# Minibinder design against glucose-6-phosphate 1-dehydrogenase

The target is glucose-6-phosphate 1-dehydrogenase from Acidithrix ferrooxidans.

Target sequence: MTRSLRGVRPDKQGTANVNHLSPCAADSLVIFGITGDLAKKMTFQALYQLELAGELNVPIIGVAEEDWSVDHLRSSVLAALKSGDEVVDKGIFDRLAKRFRYVQGDFNNPATYQALAKDLQRSSHSLYYLEIPPGLFAPVVASLDEADLLQGARVMIEKRHFGFNGG

Starting binder: MSEEKKKYRVEIFVRLPGAGGKILRLILENATRKELLEAVESFKELLEEVEKELEEEEEEEYDEDDEAFIAYNLIEGIKLSN

In silico complex, binder last:
Amino acid sequence: MTRSLRGVRPDKQGTANVNHLSPCAADSLVIFGITGDLAKKMTFQALYQLELAGELNVPIIGVAEEDWSVDHLRSSVLAALKSGDEVVDKGIFDRLAKRFRYVQGDFNNPATYQALAKDLQRSSHSLYYLEIPPGLFAPVVASLDEADLLQGARVMIEKRHFGFNGG
Amino acid sequence: MSEEKKKYRVEIFVRLPGAGGKILRLILENATRKELLEAVESFKELLEEVEKELEEEEEEEYDEDDEAFIAYNLIEGIKLSN
């Protein structure tokens, strides 16, 4: 039995590509659908835990259709954290809250992406986190591309849906 | 139409409902705009078929596994700065 011979793959393909692509760290996190139920129930708690662990070092731009102020977003985050019966550390929450910005807009409106681009002027490697209905995945990705917001970026799609397909 | 000279990197993560919270992960590197949009649309269609086959579940309560999954995805997406 020769275990060393089983690992021989002088790879000129994707494996070398993976090792060669040292990931550039994202310098902005953009969350589409930040006003939705998934964010309220899950994402804000995850963000708080990342802040508590010292793992969150980027601004967070929320994008959604609701006519919210950034202060309303921050209050919504705090309310969601408190509904979990946890004692929220004020210092950790205050640091997390300062990361938030908010772009209100229709996901099919180019003006939404122009406003987003303005907030991302100093960003070279945005992470777009999509917490939106699947019918909006392609429109949002196409709109980001048309606004030249995908260069150096990563797109992540989060899909966890609880039992409702009413359209 | 000069879209073919742009190259994109996209990672798509989906937590499938049901047994063990299986994760479907798709990574596209060096994709053209056309390839990117086709992949996103195909992925949407796949999700619709999977949801139909797995029979819908109702989960009304906060799930610690879902929170950890999101935190893991965010860290992996952001990558730690050097």
């Amino acid at each position: 039995m020769t275990r060393s011979l089983r690992g021989v793959r002088p790879d000129k393909q994707g494996t070398a590509n993976v090792n060669h692509l040292s990931p550039c760290a994202a310098d902005s996190l953009v969350i589409f659908g930040i006003t939705g139920d998934l964010a309220k129930k899950m994402t804000f708690q995850a963000l708080y835990q990342l802040e508590l662990a010292g793992e969150l070092n980027v601004p967070i731009i929320g994008v959604a259709e609701e006519d919210w102020s950034v202060d309303h977003l921050r209050s919504s985050v705090l309310a969601a954290l408190k509904s979990g019966d946890e004692v929220v550390d004020k210092g950790i929450f205050d640091r997390l809250a300062k990361r938030f910005r908010y772009v209100q807009g229709d996901f099919n409106n180019p003006a939404t992406y122009q406003a987003l681009a303005k907030d991302l002027q100093r960003s070279s490697h945005s992470l777009y986190y999509l917490e939106i209905p699947p019918g909006l995945f392609a429109p949002v990705v196409a709109s980001l591309d048309e606004a030249d917001l995908l260069q150096g970026a990563r797109v992540m799609i989060e899909k966890r849906h609880f039992g409702f397909n009413g359209g | 139409m000069s879209e073919e000279k742009k190259k994109y990197r996209v990672e798509i993560f989906v937590r499938l409902p049901g047994a063990g919270g299986k994760i479907l992960r798709l990574i596209l590197e060096n994709a053209t705009r056309k390839e990117l949009l086709e992949a996103v649309e195909s992925f949407k269609e796949l999700l619709e078929e999977v949801e139909k086959e797995l029979e819908e579940e109702e989960e009304e309560e906060y799930d610690e596994d879902d929170e950890a999954f999101i935190a893991y995805n965010l860290i992996e997406g952001i990558k730690l700065s050097n």

All structures and binding effects described here are computed, not measured.

1. The L74M, I75W variant is compared with the starting design, the first incumbent, and its predicted binding is equivalent. Both swaps lie in the binder's second helix. M74 keeps leucine's contacts with target L47, L50 and Y129 but loses L29, while W75 stays on target L50 and adds a hydrogen bond to E55. The gain and loss may cancel, and neither swap is kept.

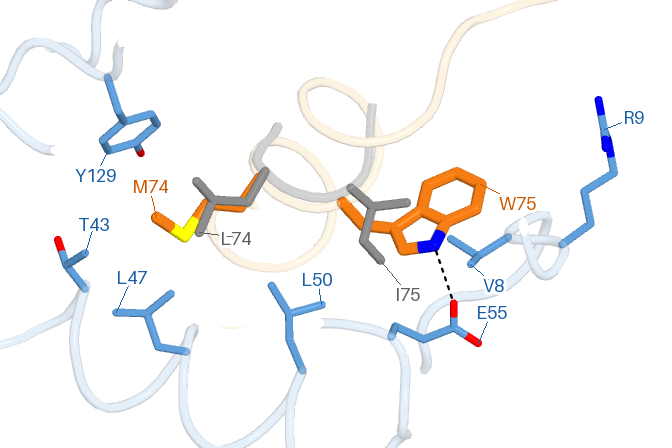
L74M and I75W near target L47, L50, E55 and Y129, with old side chains gray, new ones orange and target residues blue. Throughout, dashed lines are the polar contacts of just the one model drawn; some don't hold up in repeat predictions, and the text doesn't count them.

2. The L36F, A71R variant is expected to bind about as well as the incumbent. In the first helix, F36 rests on target V141 just as leucine does. In the second, R71 meets target A46 and L50 as alanine does, with no salt bridge for its charge. The extra bulk finds no new partners, and the incumbent stays.

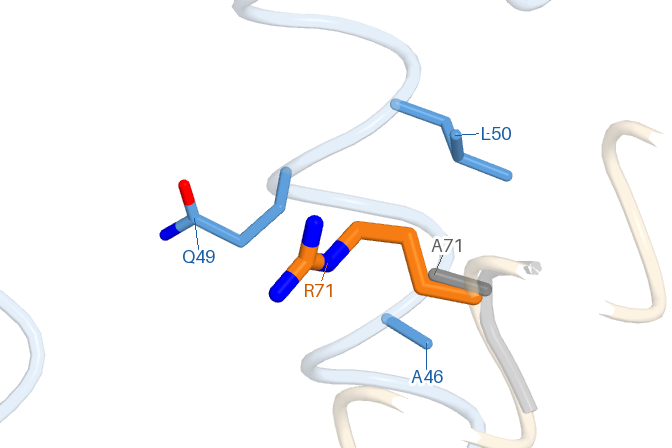
A71R with target A46, Q49 and L50.

3. Swap in E67I, I78L and L80A, and the design ends up a stronger predicted binder. In the second helix, I67 replaces a charge beside target Q45 and A46 with a hydrophobic group that also reaches M42. L78 keeps its backbone hydrogen bond to target A26 and adds L127. In the tail, A80 settles against target A25, which leucine only grazes. Better nonpolar packing plausibly explains the gain, though no swap is tested alone. All three pass into the new incumbent.

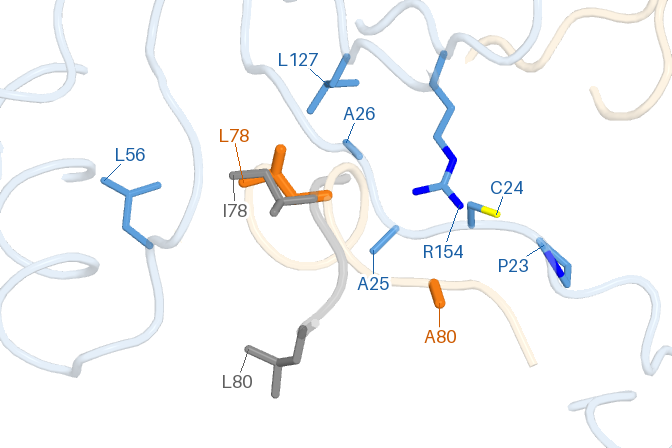
I78L and L80A with target A25, A26 and L127.

4. Carrying K6R, V40I and N82D, the binder is predicted to bind like the incumbent. R6, near the N-terminus, loses lysine's salt bridges to target D145 and D148. I40 in the first helix stays on target F137 and A138, trading I157 for V141, and the terminal D82 only brushes target P23. Those salt bridges may be dispensable, but the swaps are dropped.

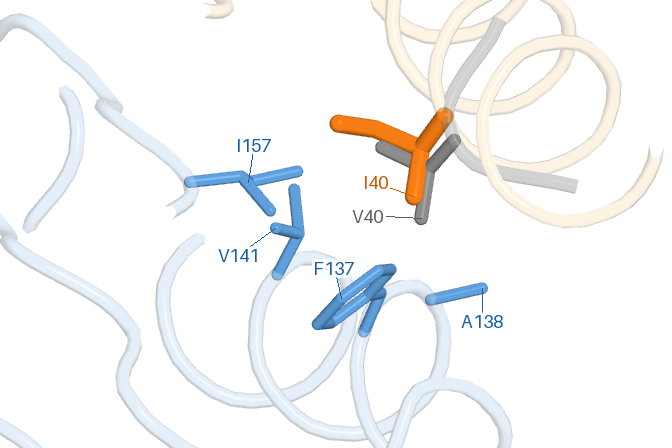
V40I with target F137, A138, V141 and I157.

5. The Y8N, K44Q variant is judged equivalent to the incumbent in modelled binding. On the first strand, N8 gives up tyrosine's hydrogen bond to target D145 and its packing on L150. In the first helix, Q44 exchanges packing on target P134 and G135 for contact with F137 and hydrogen bonds to the backbone of P134 and A138. One change may offset the other, and neither is retained.

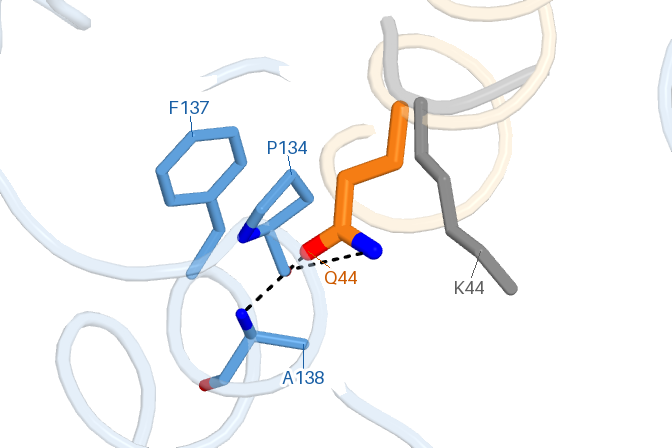
K44Q with target P134, F137 and A138, the old binder overlaid on the new pose.

6. The I27V, E29D variant is expected to bind about as tightly as the incumbent. Both positions are on the second strand and make no lasting contact with the target before or after, which fits the outcome. The incumbent stands.

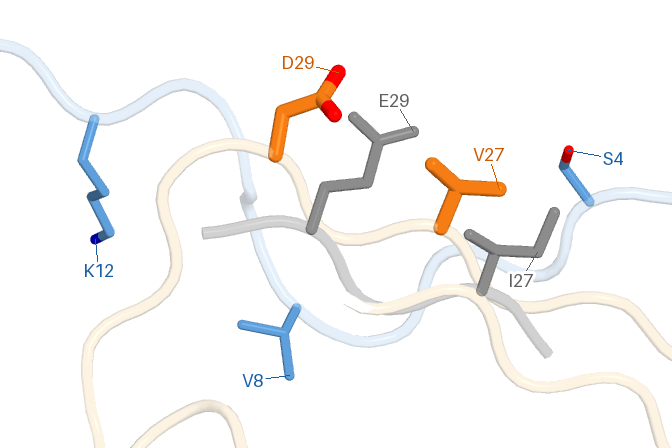
I27V and E29D with target S4, V8 and K12.

7. With L37Q, E51W and L74V, the design becomes a weaker predicted binder. Polar Q37 in the first helix abandons target V141 and A142, and the shorter V74 keeps target L50 and Y129 but loses L29. W51, further along the first helix, moves from target F162 to P134, K159 and R160. Lost hydrophobic packing is a plausible cause, though the pose also shifts and blame cannot be assigned. The set is discarded.

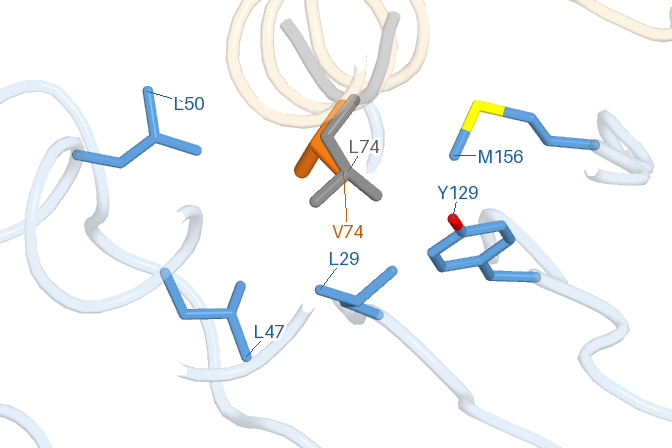
L74V with target L29, L50 and Y129.

8. Carrying E29K and E58A, the binder matches the incumbent in predicted affinity. The charge reversal at 29 happens away from the interface. A58, in the loop between the helices, loses glutamate's contact with target F164, which seems to matter little. Neither swap is adopted.

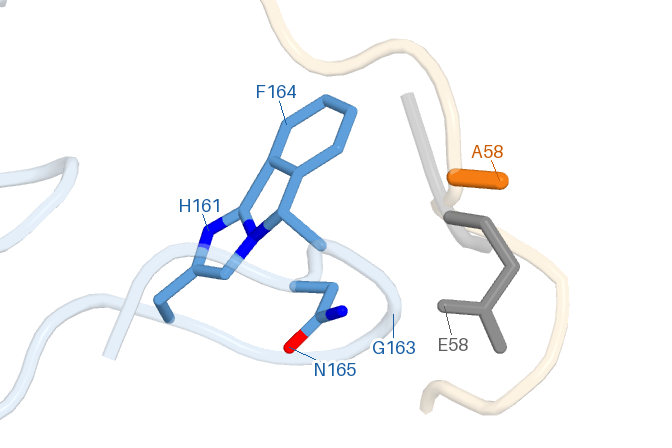
E58A with target H161 and F164.

9. Set against the incumbent, the N73S, K79N variant has equivalent predicted binding. S73 in the second helix touches target M156 as asparagine does. Tail residue 79 bonds to target R154 through its backbone, which either side chain allows. The incumbent is unchanged.

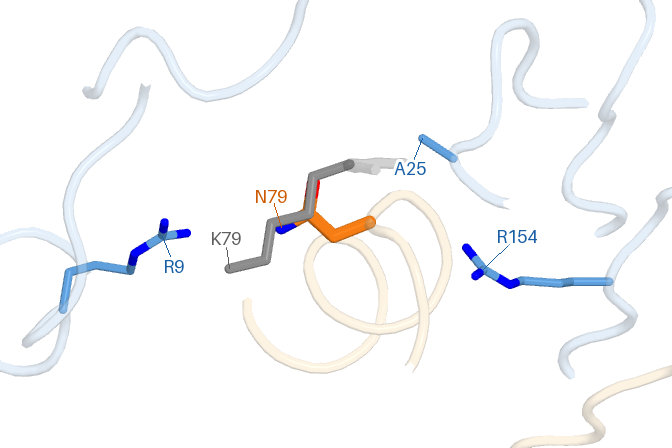
K79N with target A25 and R154.

10. The V10L, E38D, Y62F variant is predicted to bind about as well as the incumbent. L10 on the first strand packs more fully against target V155, and helix position 38 stays clear of the target. In the loop, F62 keeps target K41 and M42 and adds R160 and F162. Backbone bonds from the first strand to target V155 and I157 are lost, perhaps offsetting these gains. Nothing is carried forward.

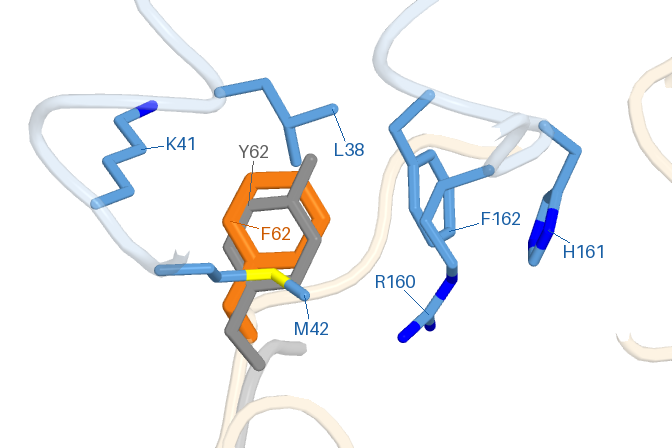
Y62F with target K41, M42, R160 and F162.

11. Swap in E38F and V40Y, and predicted binding weakens. F38 makes no steady target contact, while Y40 meets the same target residues as valine: F137, A138 and I157. Tyrosine may be too bulky for a site that accepts isoleucine, but the contacts do not settle this. The strand bonds that disappear also go in step 10 without a net penalty. Both swaps are rejected.

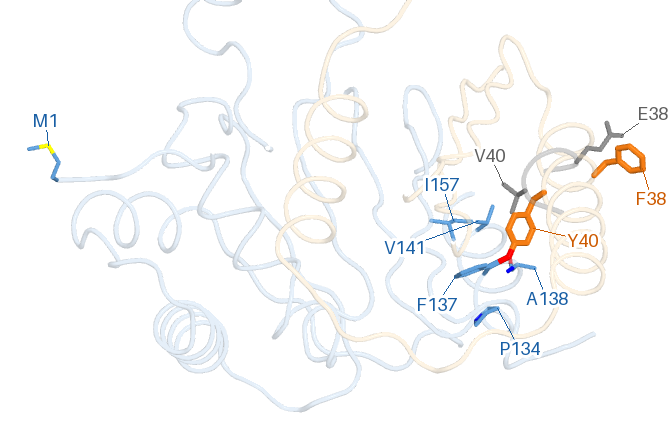
E38F and V40Y with target F137, A138 and I157.

12. Carrying F43A and N73S, the binder is predicted to bind better than the incumbent. In the first helix, F43 lies on target F137, whereas the small A43 meets I157. S73 still touches target M156. The pose shifts and the first strand pairs differently, with binder E11 bonding to the backbone of target A153 instead of I157. Removing the ring may let the binder seat better. Step 9 hints that N73S contributes little, but neither swap is isolated. Both join the incumbent.

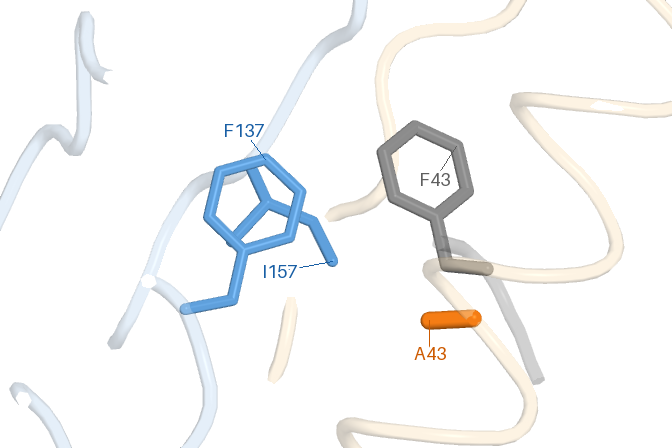
F43A with target F137 and I157.

13. The V10A, E41D variant is judged worse than the incumbent in computed binding. A10 loses valine's light contacts with target L150, A153 and V155, and the shorter D41 in the first helix only skims target A138, where glutamate packs. Binder E11 also loses its backbone bond to target A153. Trimming these side chains may loosen the fit, and the pair is dropped.

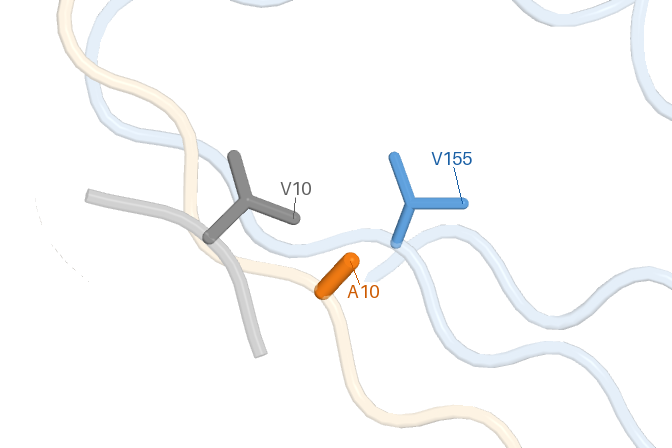
V10A with target V155, the old binder overlaid on the new pose.

14. The V14F, I75L, G77V variant is predicted to bind less tightly than the incumbent. On the first strand, F14 hardly reaches target I157, which valine packs against. In the second helix, L75 keeps target L50 and E55, while V77 retains the backbone bond to target R154 and adds packing on L127 and R154. Binder L47 and S73 lose their hold on target M156, I157 and E158, suggesting that added bulk displaces the binder. None is kept.

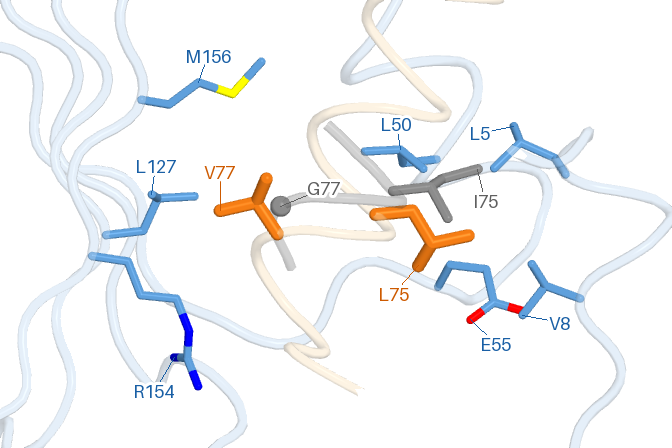
I75L and G77V with target L50, E55, L127 and R154.

15. Swap in I70L and S81P, and the result is a stronger predicted binder. In the second helix, L70 keeps target M42 and A46 and extends to T43 and Y129, although binder L74 lets go of target L29 and Y129. P81 touches target P23 as serine does and may stiffen the tail. Leucine's shape and helix preference could both help, but the credit cannot be divided. This pair makes the new incumbent.

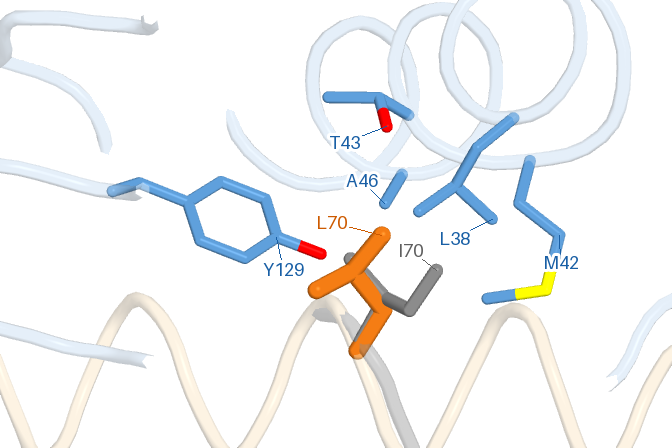
I70L with target M42, T43, A46 and Y129.

16. Carrying E51L and D66E, the binder is expected to bind like the incumbent. L51 still packs on target K159 but cannot form glutamate's salt bridge. The longer E66 in the second helix gains a bridge to target R160 and firmer contact with M42. The exchange appears even, and the incumbent stays.

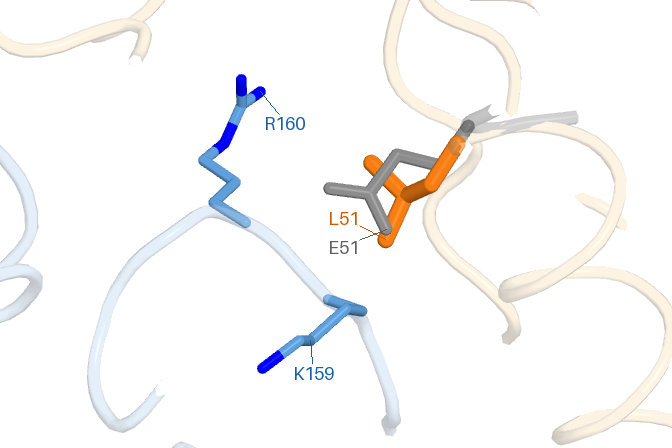
E51L with target K159 and R160.

17. The E60L, L70V variant is judged worse than the incumbent in predicted binding. Loop residue L60 forfeits a salt bridge to target R160 and only grazes H161 and F162. V70 retreats from target T43 and Y129 to the contacts isoleucine makes before step 15. This fits a preference for leucine over β-branched residues at 70, though the lost bridge may also count. Both are discarded.

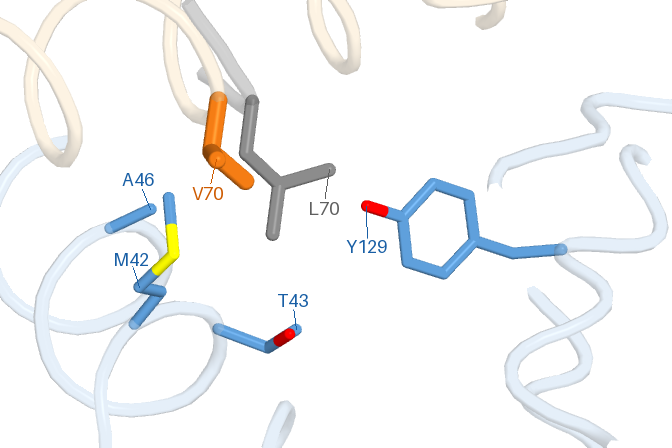
L70V with target M42, T43, A46 and Y129.

18. The E11S, L37E, E51L variant is expected to bind far more weakly than the incumbent. On the first strand, S11 keeps a backbone bond to target V155 but loses the one to A153, along with packing on R154. Charged E37 leaves the nonpolar patch of target A138, V141 and A142. L51 again gives up its bridge to target K159. Since step 16 tolerates E51L, the other swaps are the likelier causes, and L37E echoes step 7. The set is rejected.

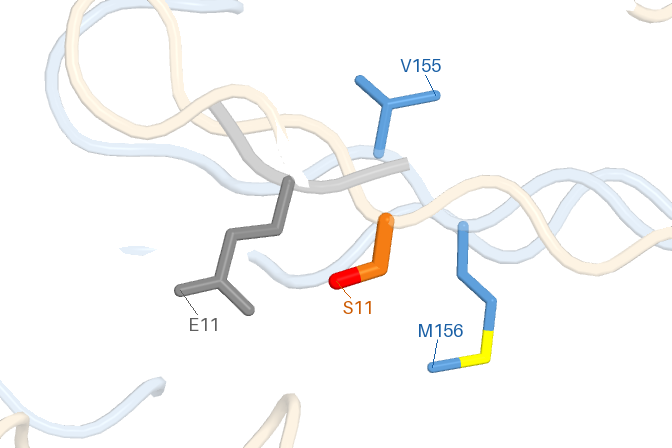
E11S with target V155 and M156, the old binder overlaid on the new pose.

The best design is the incumbent from step 15, carrying F43A, E67I, I70L, N73S, I78L, L80A and S81P. Its interface is modelled with confidence, and it is predicted to bind far better than the start.

Final binder: MSEEKKKYRVEIFVRLPGAGGKILRLILENATRKELLEAVESAKELLEEVEKELEEEEEEEYDEDDIAFLAYSLIEGLKAPN

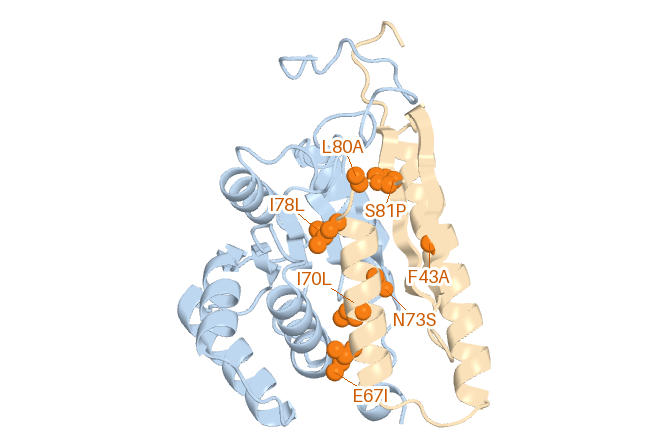
The final complex, with the target pale blue, the binder pale orange and side chains that differ from the start as orange spheres.

The predictions favor a binder that pairs a strand with target residues 153–157 and packs hydrophobic helix faces on either side, although every lesson comes from combined swaps. On the strand, binder E11, F13 and R15 supply the backbone pairing, with moderate aliphatic side chains at 10 and 14. The first helix does best with leucine at 37 and valine or isoleucine at 40 against the target helix around A138 and V141, and with a small residue at 43. The second favors isoleucine at 67, leucine at 70 and leucine or methionine at 74 over target M42, A46 and L50. Beyond these, L78, A80 and P81 follow target residues 23–26.

Salt bridges from binder 6 and 51 look negotiable, while the one from E60 to target R160 is safer kept. The predictions argue against polar or charged residues at binder position 37 and, more tentatively, against aromatics at 14 and 40, truncation at 10 and 11, and valine at 70, 74 or 77.